A Nanobody Against a Bacterial Ig-like Domain

The target is a bacterial Ig-like domain-containing protein, or possibly one domain of it, and the binder is a 119-residue nanobody.

Target sequence: MAEILSLDINPTSGKQGDMVTAVVKATPDTKSVYGRIPEYGYMLQFRKEGDVFKLSMQIPYGAPPGVYMVSVYAVDNEGNRGEEKRFNFQVL

Starting nanobody: QVQLAETGGGLVQPGGARTLSCAASESLSSFDFIGWYRQAPGKPRELVAEIDGGTNTYYGDSLKGRFTISRDNAANTVNLQMNNLAPEDTALYYCNAFIDRGEFFDAYWGQGTQVTVSS

All structures and outcomes described here are computed, not measured. Residues are numbered sequentially along each chain, not by an antibody convention, and belong to the nanobody unless assigned to the target.

The starting design lays CDR3 along a target strand, with backbone hydrogen bonds from Glu103 to target Gln45 and from Phe105 to target Met43. Phe33, Phe98 and Phe105 gather around the methionine, while Phe104 touches target Leu44 and Met57. In CDR2, Glu50 forms salt bridges with target Arg36 and Arg81, and Asn56 and Tyr58 meet the loop carrying Arg81. Framework residues Tyr37, Pro44 and Trp109 contact the target between Arg36 and Gly41.

Each mutant is built from and compared with the parent sequence, the top-scoring design up to that point.

1. Glu50Gln + Tyr58Lys alters CDR2, where Glu50 pairs with target Arg36 and Arg81 and Tyr58 rests against the latter. The mutant scores far below the parent sequence and has no reliable pose. Removing a negative charge and adding a positive one beside arginines is probably unfavorable, though the two effects are not separated here.

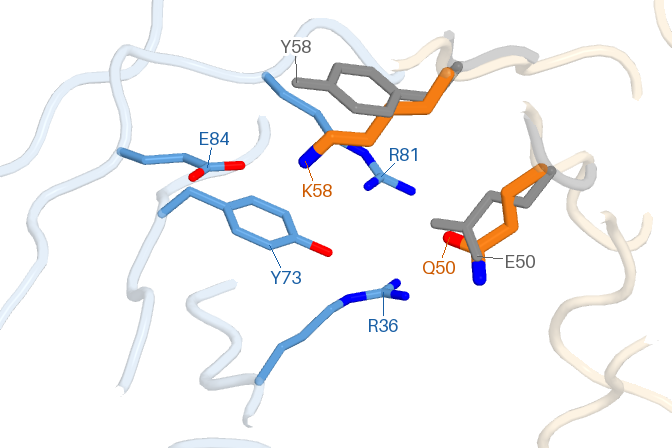
Glu50Gln + Tyr58Lys overlaid on the parent pose near target Arg36 and Arg81, with old side chains gray, new ones orange and target residues blue. The close-ups each come from a single predicted structure, whose polar contacts are dashed; some don't hold up in repeat predictions, and the text doesn't count them.

2. Glu103Leu replaces a CDR3 residue whose backbone hydrogen-bonds to target Gln45. The mutation is predicted to be advantageous and enters the parent sequence. Leucine keeps the backbone pairing and reaches target Leu55, while Asp100 and the Gly102 backbone gain hydrogen bonds to target Gln45. A nonpolar side chain may settle against this strand more readily than a carboxylate, which is costly to strip of water.

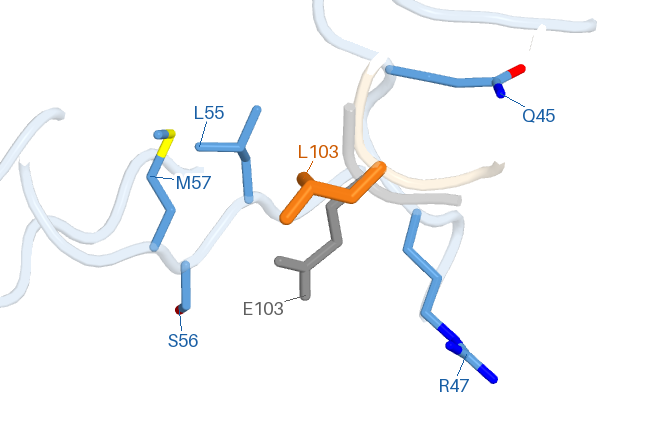
Glu103Leu beside target Gln45, Arg47 and Leu55.

3. Tyr58Glu + Gly102Tyr + Phe104Ile spans two loops. Tyr58 now hydrogen-bonds to the backbone of target Gly79 as well as touching target Arg81; the Gly102 backbone bonds to target Gln45, and Phe104 contacts target Leu44. The combination is predicted to be severely damaging, with no dependable placement of the nanobody. The loss of either original aromatic ring, or of glycine's flexibility, could be responsible.

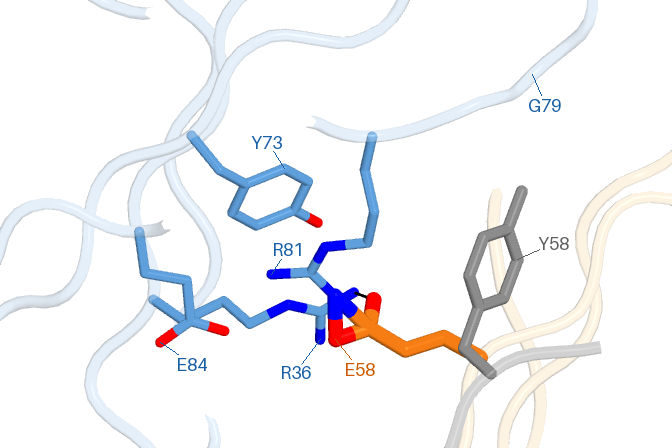
Tyr58Glu near target Arg36, Gly79 and Arg81.

4. Phe33Leu + Phe98Leu shrinks two side chains, in CDR1 and CDR3, that touch target Met43; Phe98 also meets target Gly41. This mutant scores above the parent sequence and replaces it. Both leucines retain the methionine contact, and framework Arg45 gains a hydrogen bond to the backbone of target Glu39. The bonds from Asp100 and Gly102 to target Gln45 disappear, as does Leu103's contact with target Leu55. Smaller hydrophobic groups may fit better around the methionine, but neither mutation can be credited alone.

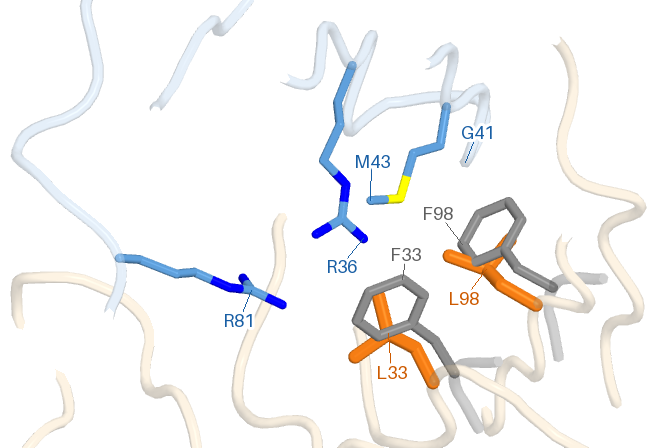
Phe33Leu + Phe98Leu around target Gly41 and Met43.

5. Tyr58Ser + Leu103Ile + Phe105Tyr changes the ring that meets target Gly79 and Arg81, along with the residues paired to the backbones of target Gln45 and Met43. Phe105 also lies against target Tyr34. The result scores far below the parent sequence, and its pose is uncertain. Serine cannot cover the surface tyrosine does, but the subtler CDR3 mutations may also contribute.

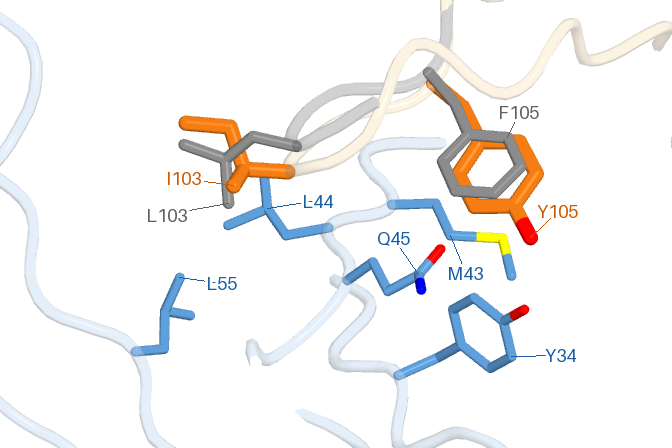
Leu103Ile + Phe105Tyr overlaid on the parent pose, with target Tyr34, Met43 and Gln45.

6. Phe105Met exchanges the ring lying against target Tyr34 and Met43 for a flexible chain. On its own, this mutation is predicted to be severely damaging, and no convincing complex emerges. Hydrophobicity thus seems insufficient here. The flat, rigid ring probably supplies a fit that also steadies the backbone pairing with target Met43.

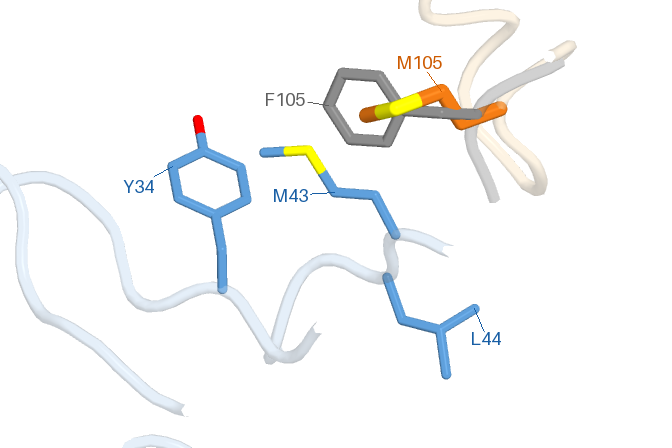
Phe105Met overlaid on the parent pose beside target Tyr34, Met43 and Leu44.

7. Leu33Tyr + Asn56Lys + Leu103Ile touches all three CDRs. Leu33 contacts target Met43, Asn56 bonds to the backbone of target Glu78 and touches target Gly79, and Leu103 pairs with target Gln45. The mutant scores below the parent sequence. Tyr33 and Ile103 preserve the old contacts, and Lys56 shifts to hydrogen-bond with target Asn80. Asp100 and Gly102 regain their bonds to target Gln45, while Arg45 loses its bond to target Glu39. These exchanges do not clearly explain the decline.

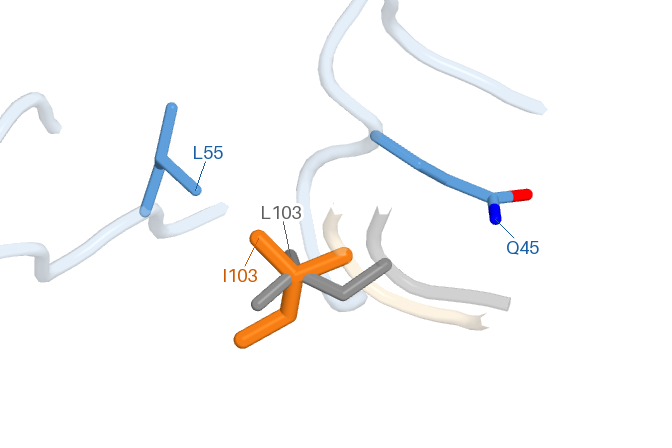
Leu103Ile near target Gln45 and Leu55.

8. Asp100Ile replaces a CDR3 residue that only grazes target Gln45. The mutant scores far below the parent sequence and cannot be placed with confidence. So light a contact does not account for the loss. One possibility is that a β-branched, nonpolar side chain disturbs the shape of the loop.

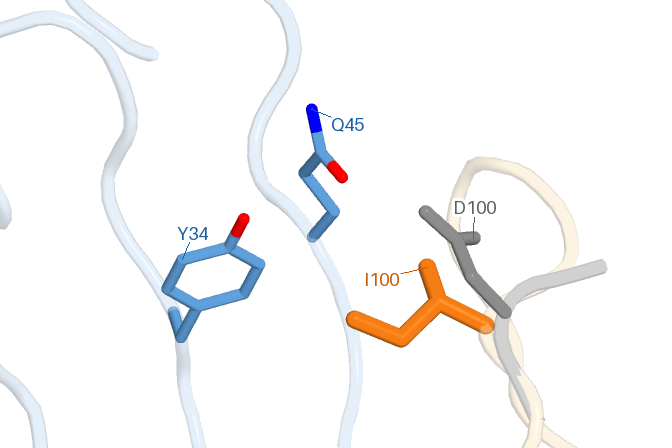
Asp100Ile overlaid on the parent pose near target Tyr34 and Gln45.

9. Asn56Lys + Asp100Arg + Asp106Glu alters the residue beside target Glu78 and Gly79, the one grazing target Gln45, and one with no consistent target contact. The set is predicted to be advantageous, and all three mutations are carried forward. Lys56 hydrogen-bonds to target Asn80, Arg100 bonds to target Tyr34 and Gln45, and Glu106 still has no steady partner. Leu103 now lies against target Gln45 and Arg47, and Phe105 reaches target Leu44. Arginine's long reach is a plausible source of the gain, although it is not tested alone.

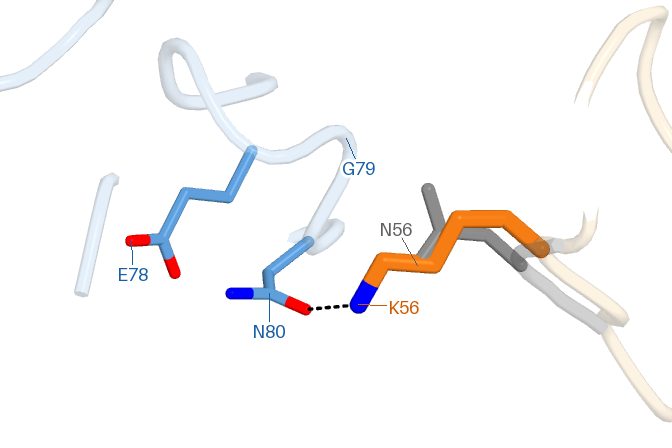
Asn56Lys beside target Glu78, Gly79 and Asn80.

10. Tyr58Gln + Leu98Phe + Arg100Thr replaces residues contacting, respectively, target Gly79 and Arg81, target Met43, and target Tyr34 and Gln45. A large drop puts this mutant below the parent sequence, without a trustworthy pose. Threonine is probably too short to replace arginine's hydrogen bonds, and the ring at 58 is lost too. Phe98 was compatible with a modelled complex earlier, so it is a less likely sole cause.

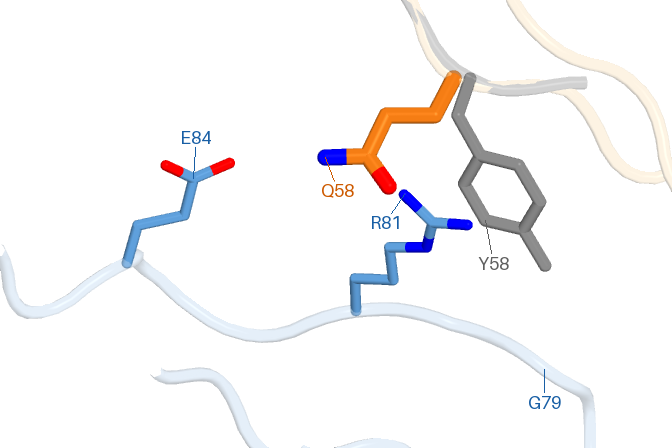
Tyr58Gln overlaid on the parent pose near target Gly79, Arg81 and Glu84.

11. Leu33Glu + Ala107Leu changes a contact with target Met43 and enlarges a CDR3 residue that just brushes target Gly41. The pair is predicted to be highly damaging, leaving the binding mode unresolved. A carboxylate may be poorly accommodated against methionine, even with target arginines nearby, or leucine may need more room than position 107 offers.

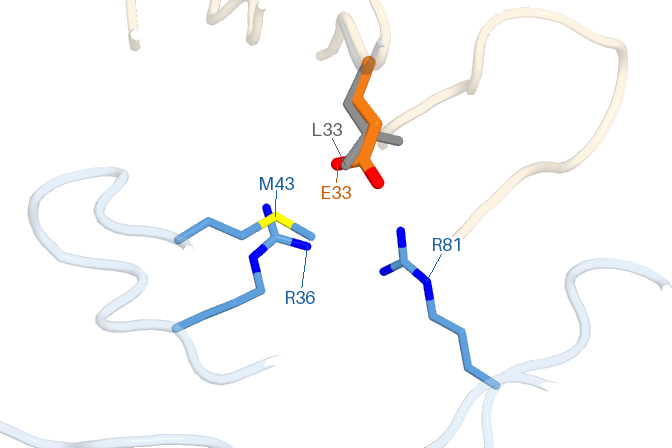
Leu33Glu overlaid on the parent pose among target Arg36, Met43 and Arg81.

12. Tyr58Lys + Leu103Arg puts positive charges where tyrosine meets target Gly79 and Arg81 and where leucine meets target Gln45 and Arg47. This mutant scores far below the parent sequence, and no reliable complex is found. Each new charge would sit near a target arginine, so repulsion at either site is a reasonable explanation.

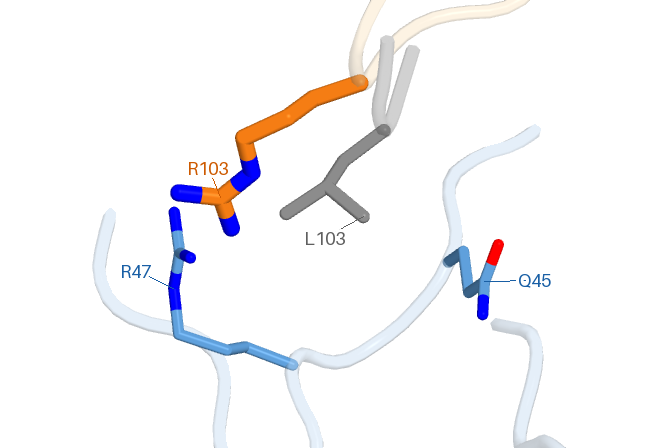
Leu103Arg overlaid on the parent pose beside target Gln45 and Arg47.

13. Tyr58Phe + Leu98Pro + Phe105Tyr removes a hydroxyl from the residue bonded to target Gly79, replaces a contact with target Met43, and adds a hydroxyl to the ring against target Tyr34, Met43 and Leu44. Together they are predicted to be severely damaging. Phe58 still touches target Arg81 but loses the hydrogen bond, although Lys56 now meets target Gly79. Pro98 keeps the methionine contact, Tyr105 loses target Leu44, and Arg100 releases target Tyr34. These losses may add to backbone strain from proline.

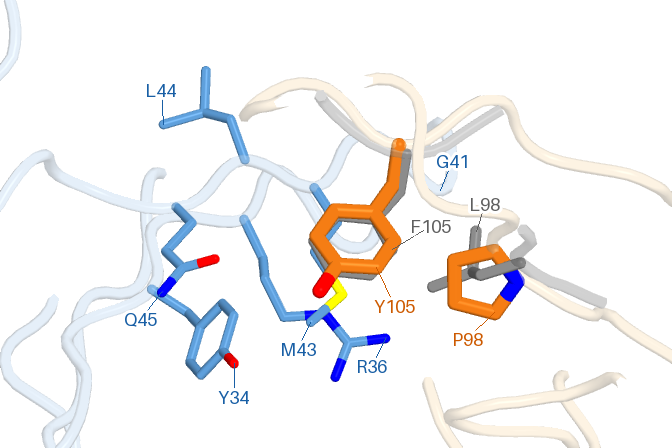
Leu98Pro + Phe105Tyr near target Tyr34, Gly41, Met43 and Leu44.

14. Arg100Ile + Leu103Pro alters the side chain bonded to target Tyr34 and Gln45 and the residue that pairs with target Gln45 and touches target Arg47. The mutant falls far below the parent sequence in score, with no well-defined pose. Isoleucine has no side-chain hydrogen-bonding groups, and proline lacks the backbone NH used in strand pairing. Either could unsettle CDR3.

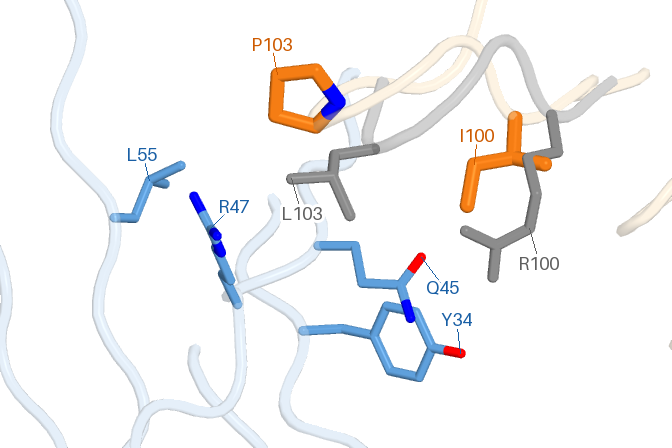
Arg100Ile + Leu103Pro with target Tyr34, Gln45 and Arg47.

15. Glu50Gln neutralizes the partner of target Arg36 and Arg81 while barely changing its shape. This single mutation is predicted to be severely damaging, and the nanobody no longer docks convincingly. The negative charge itself therefore appears to matter, and its removal may have been enough to explain the first mutant.

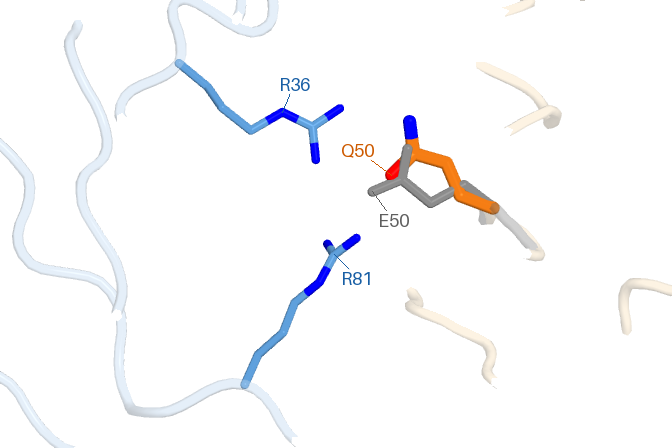
Glu50Gln overlaid on the parent pose beside target Arg36 and Arg81.

16. Leu33Arg + Leu103Tyr + Phe105Tyr enlarges the residues touching, in order, target Met43, target Gln45 and Arg47, and target Tyr34, Met43 and Leu44. The mutant scores far below the parent sequence. Backbone pairing survives, but Tyr103 shifts its side-chain contacts to target Leu44 and Leu55. Arg33 keeps the methionine contact while bringing a probably repulsive charge close to target Arg81. As in mutant 13, Tyr105 loses target Leu44 and Arg100 loses target Tyr34, suggesting that the added hydroxyl at 105 disturbs this region.

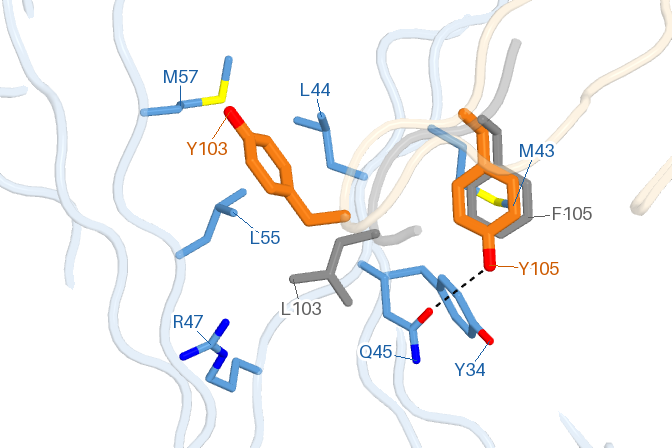
Leu103Tyr + Phe105Tyr near target Tyr34, Met43, Leu44, Gln45 and Leu55.

17. Tyr58Asn + Leu98Met replaces the ring at target Gly79 and Arg81 and a leucine against target Met43. The pair is predicted to be damaging. Asn58 still touches target Arg81 but makes no hydrogen bond to target Gly79. Met98 contacts target Gly41 as well as Met43, and Lys56 picks up target Gly79. The added contacts may not make up for the missing ring and hydrogen bond.

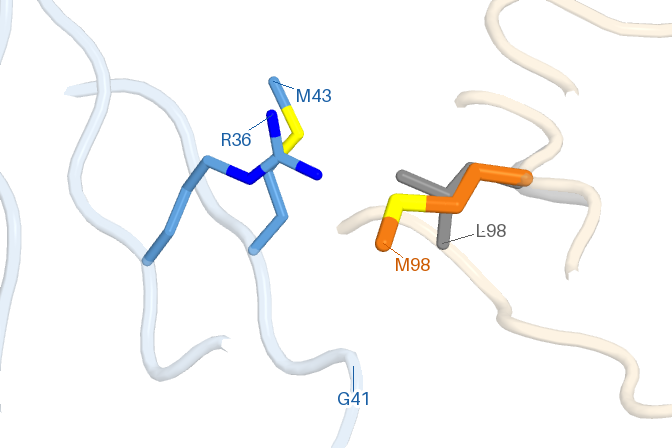
Leu98Met near target Arg36, Gly41 and Met43.

The best design overall is mutant 9, which carries Phe33Leu + Asn56Lys + Phe98Leu + Asp100Arg + Glu103Leu + Asp106Glu. It scores far above the starting design, and its interface is predicted with confidence.

Final nanobody: QVQLAETGGGLVQPGGARTLSCAASESLSSFDLIGWYRQAPGKPRELVAEIDGGTKTYYGDSLKGRFTISRDNAANTVNLQMNNLAPEDTALYYCNALIRRGLFFEAYWGQGTQVTVSS

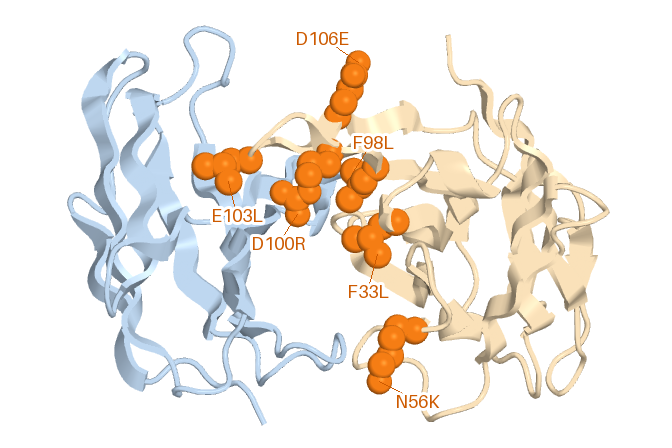
The whole final complex, with the target pale blue, the nanobody pale orange and side chains that differ from the start as orange spheres.

Against this target, the predictions favor a CDR3 that pairs its backbone with target Met43 and Gln45, and a CDR2 that answers target Arg36 and Arg81 with a negative charge. Single mutations give the clearest evidence: glutamate is preferred to glutamine at 50, phenylalanine to methionine at 105, leucine to glutamate at 103, and aspartate to isoleucine at 100.

Other preferences rest on combined mutations. They point to leucines at 33 and 98 around target Met43, arginine at 100 reaching target Tyr34 and Gln45, and tyrosine at 58 spanning target Gly79 and Arg81. Lys56 appears in both higher- and lower-scoring mutants, and Glu106 has no evident interface role. The modelled interface also draws on framework residues: Tyr37, Pro44, Arg45 and Trp109 along the target from Arg36 to Gly41, and Asp61 in a salt bridge with target Arg86.

The predictions disfavor neutralizing Glu50, replacing Phe105 or putting isoleucine at 100. More tentatively, they argue against replacing Tyr58, placing charge at 33, adding positive charge at 58 or 103 beside the target's arginines, and introducing proline at 98 or 103.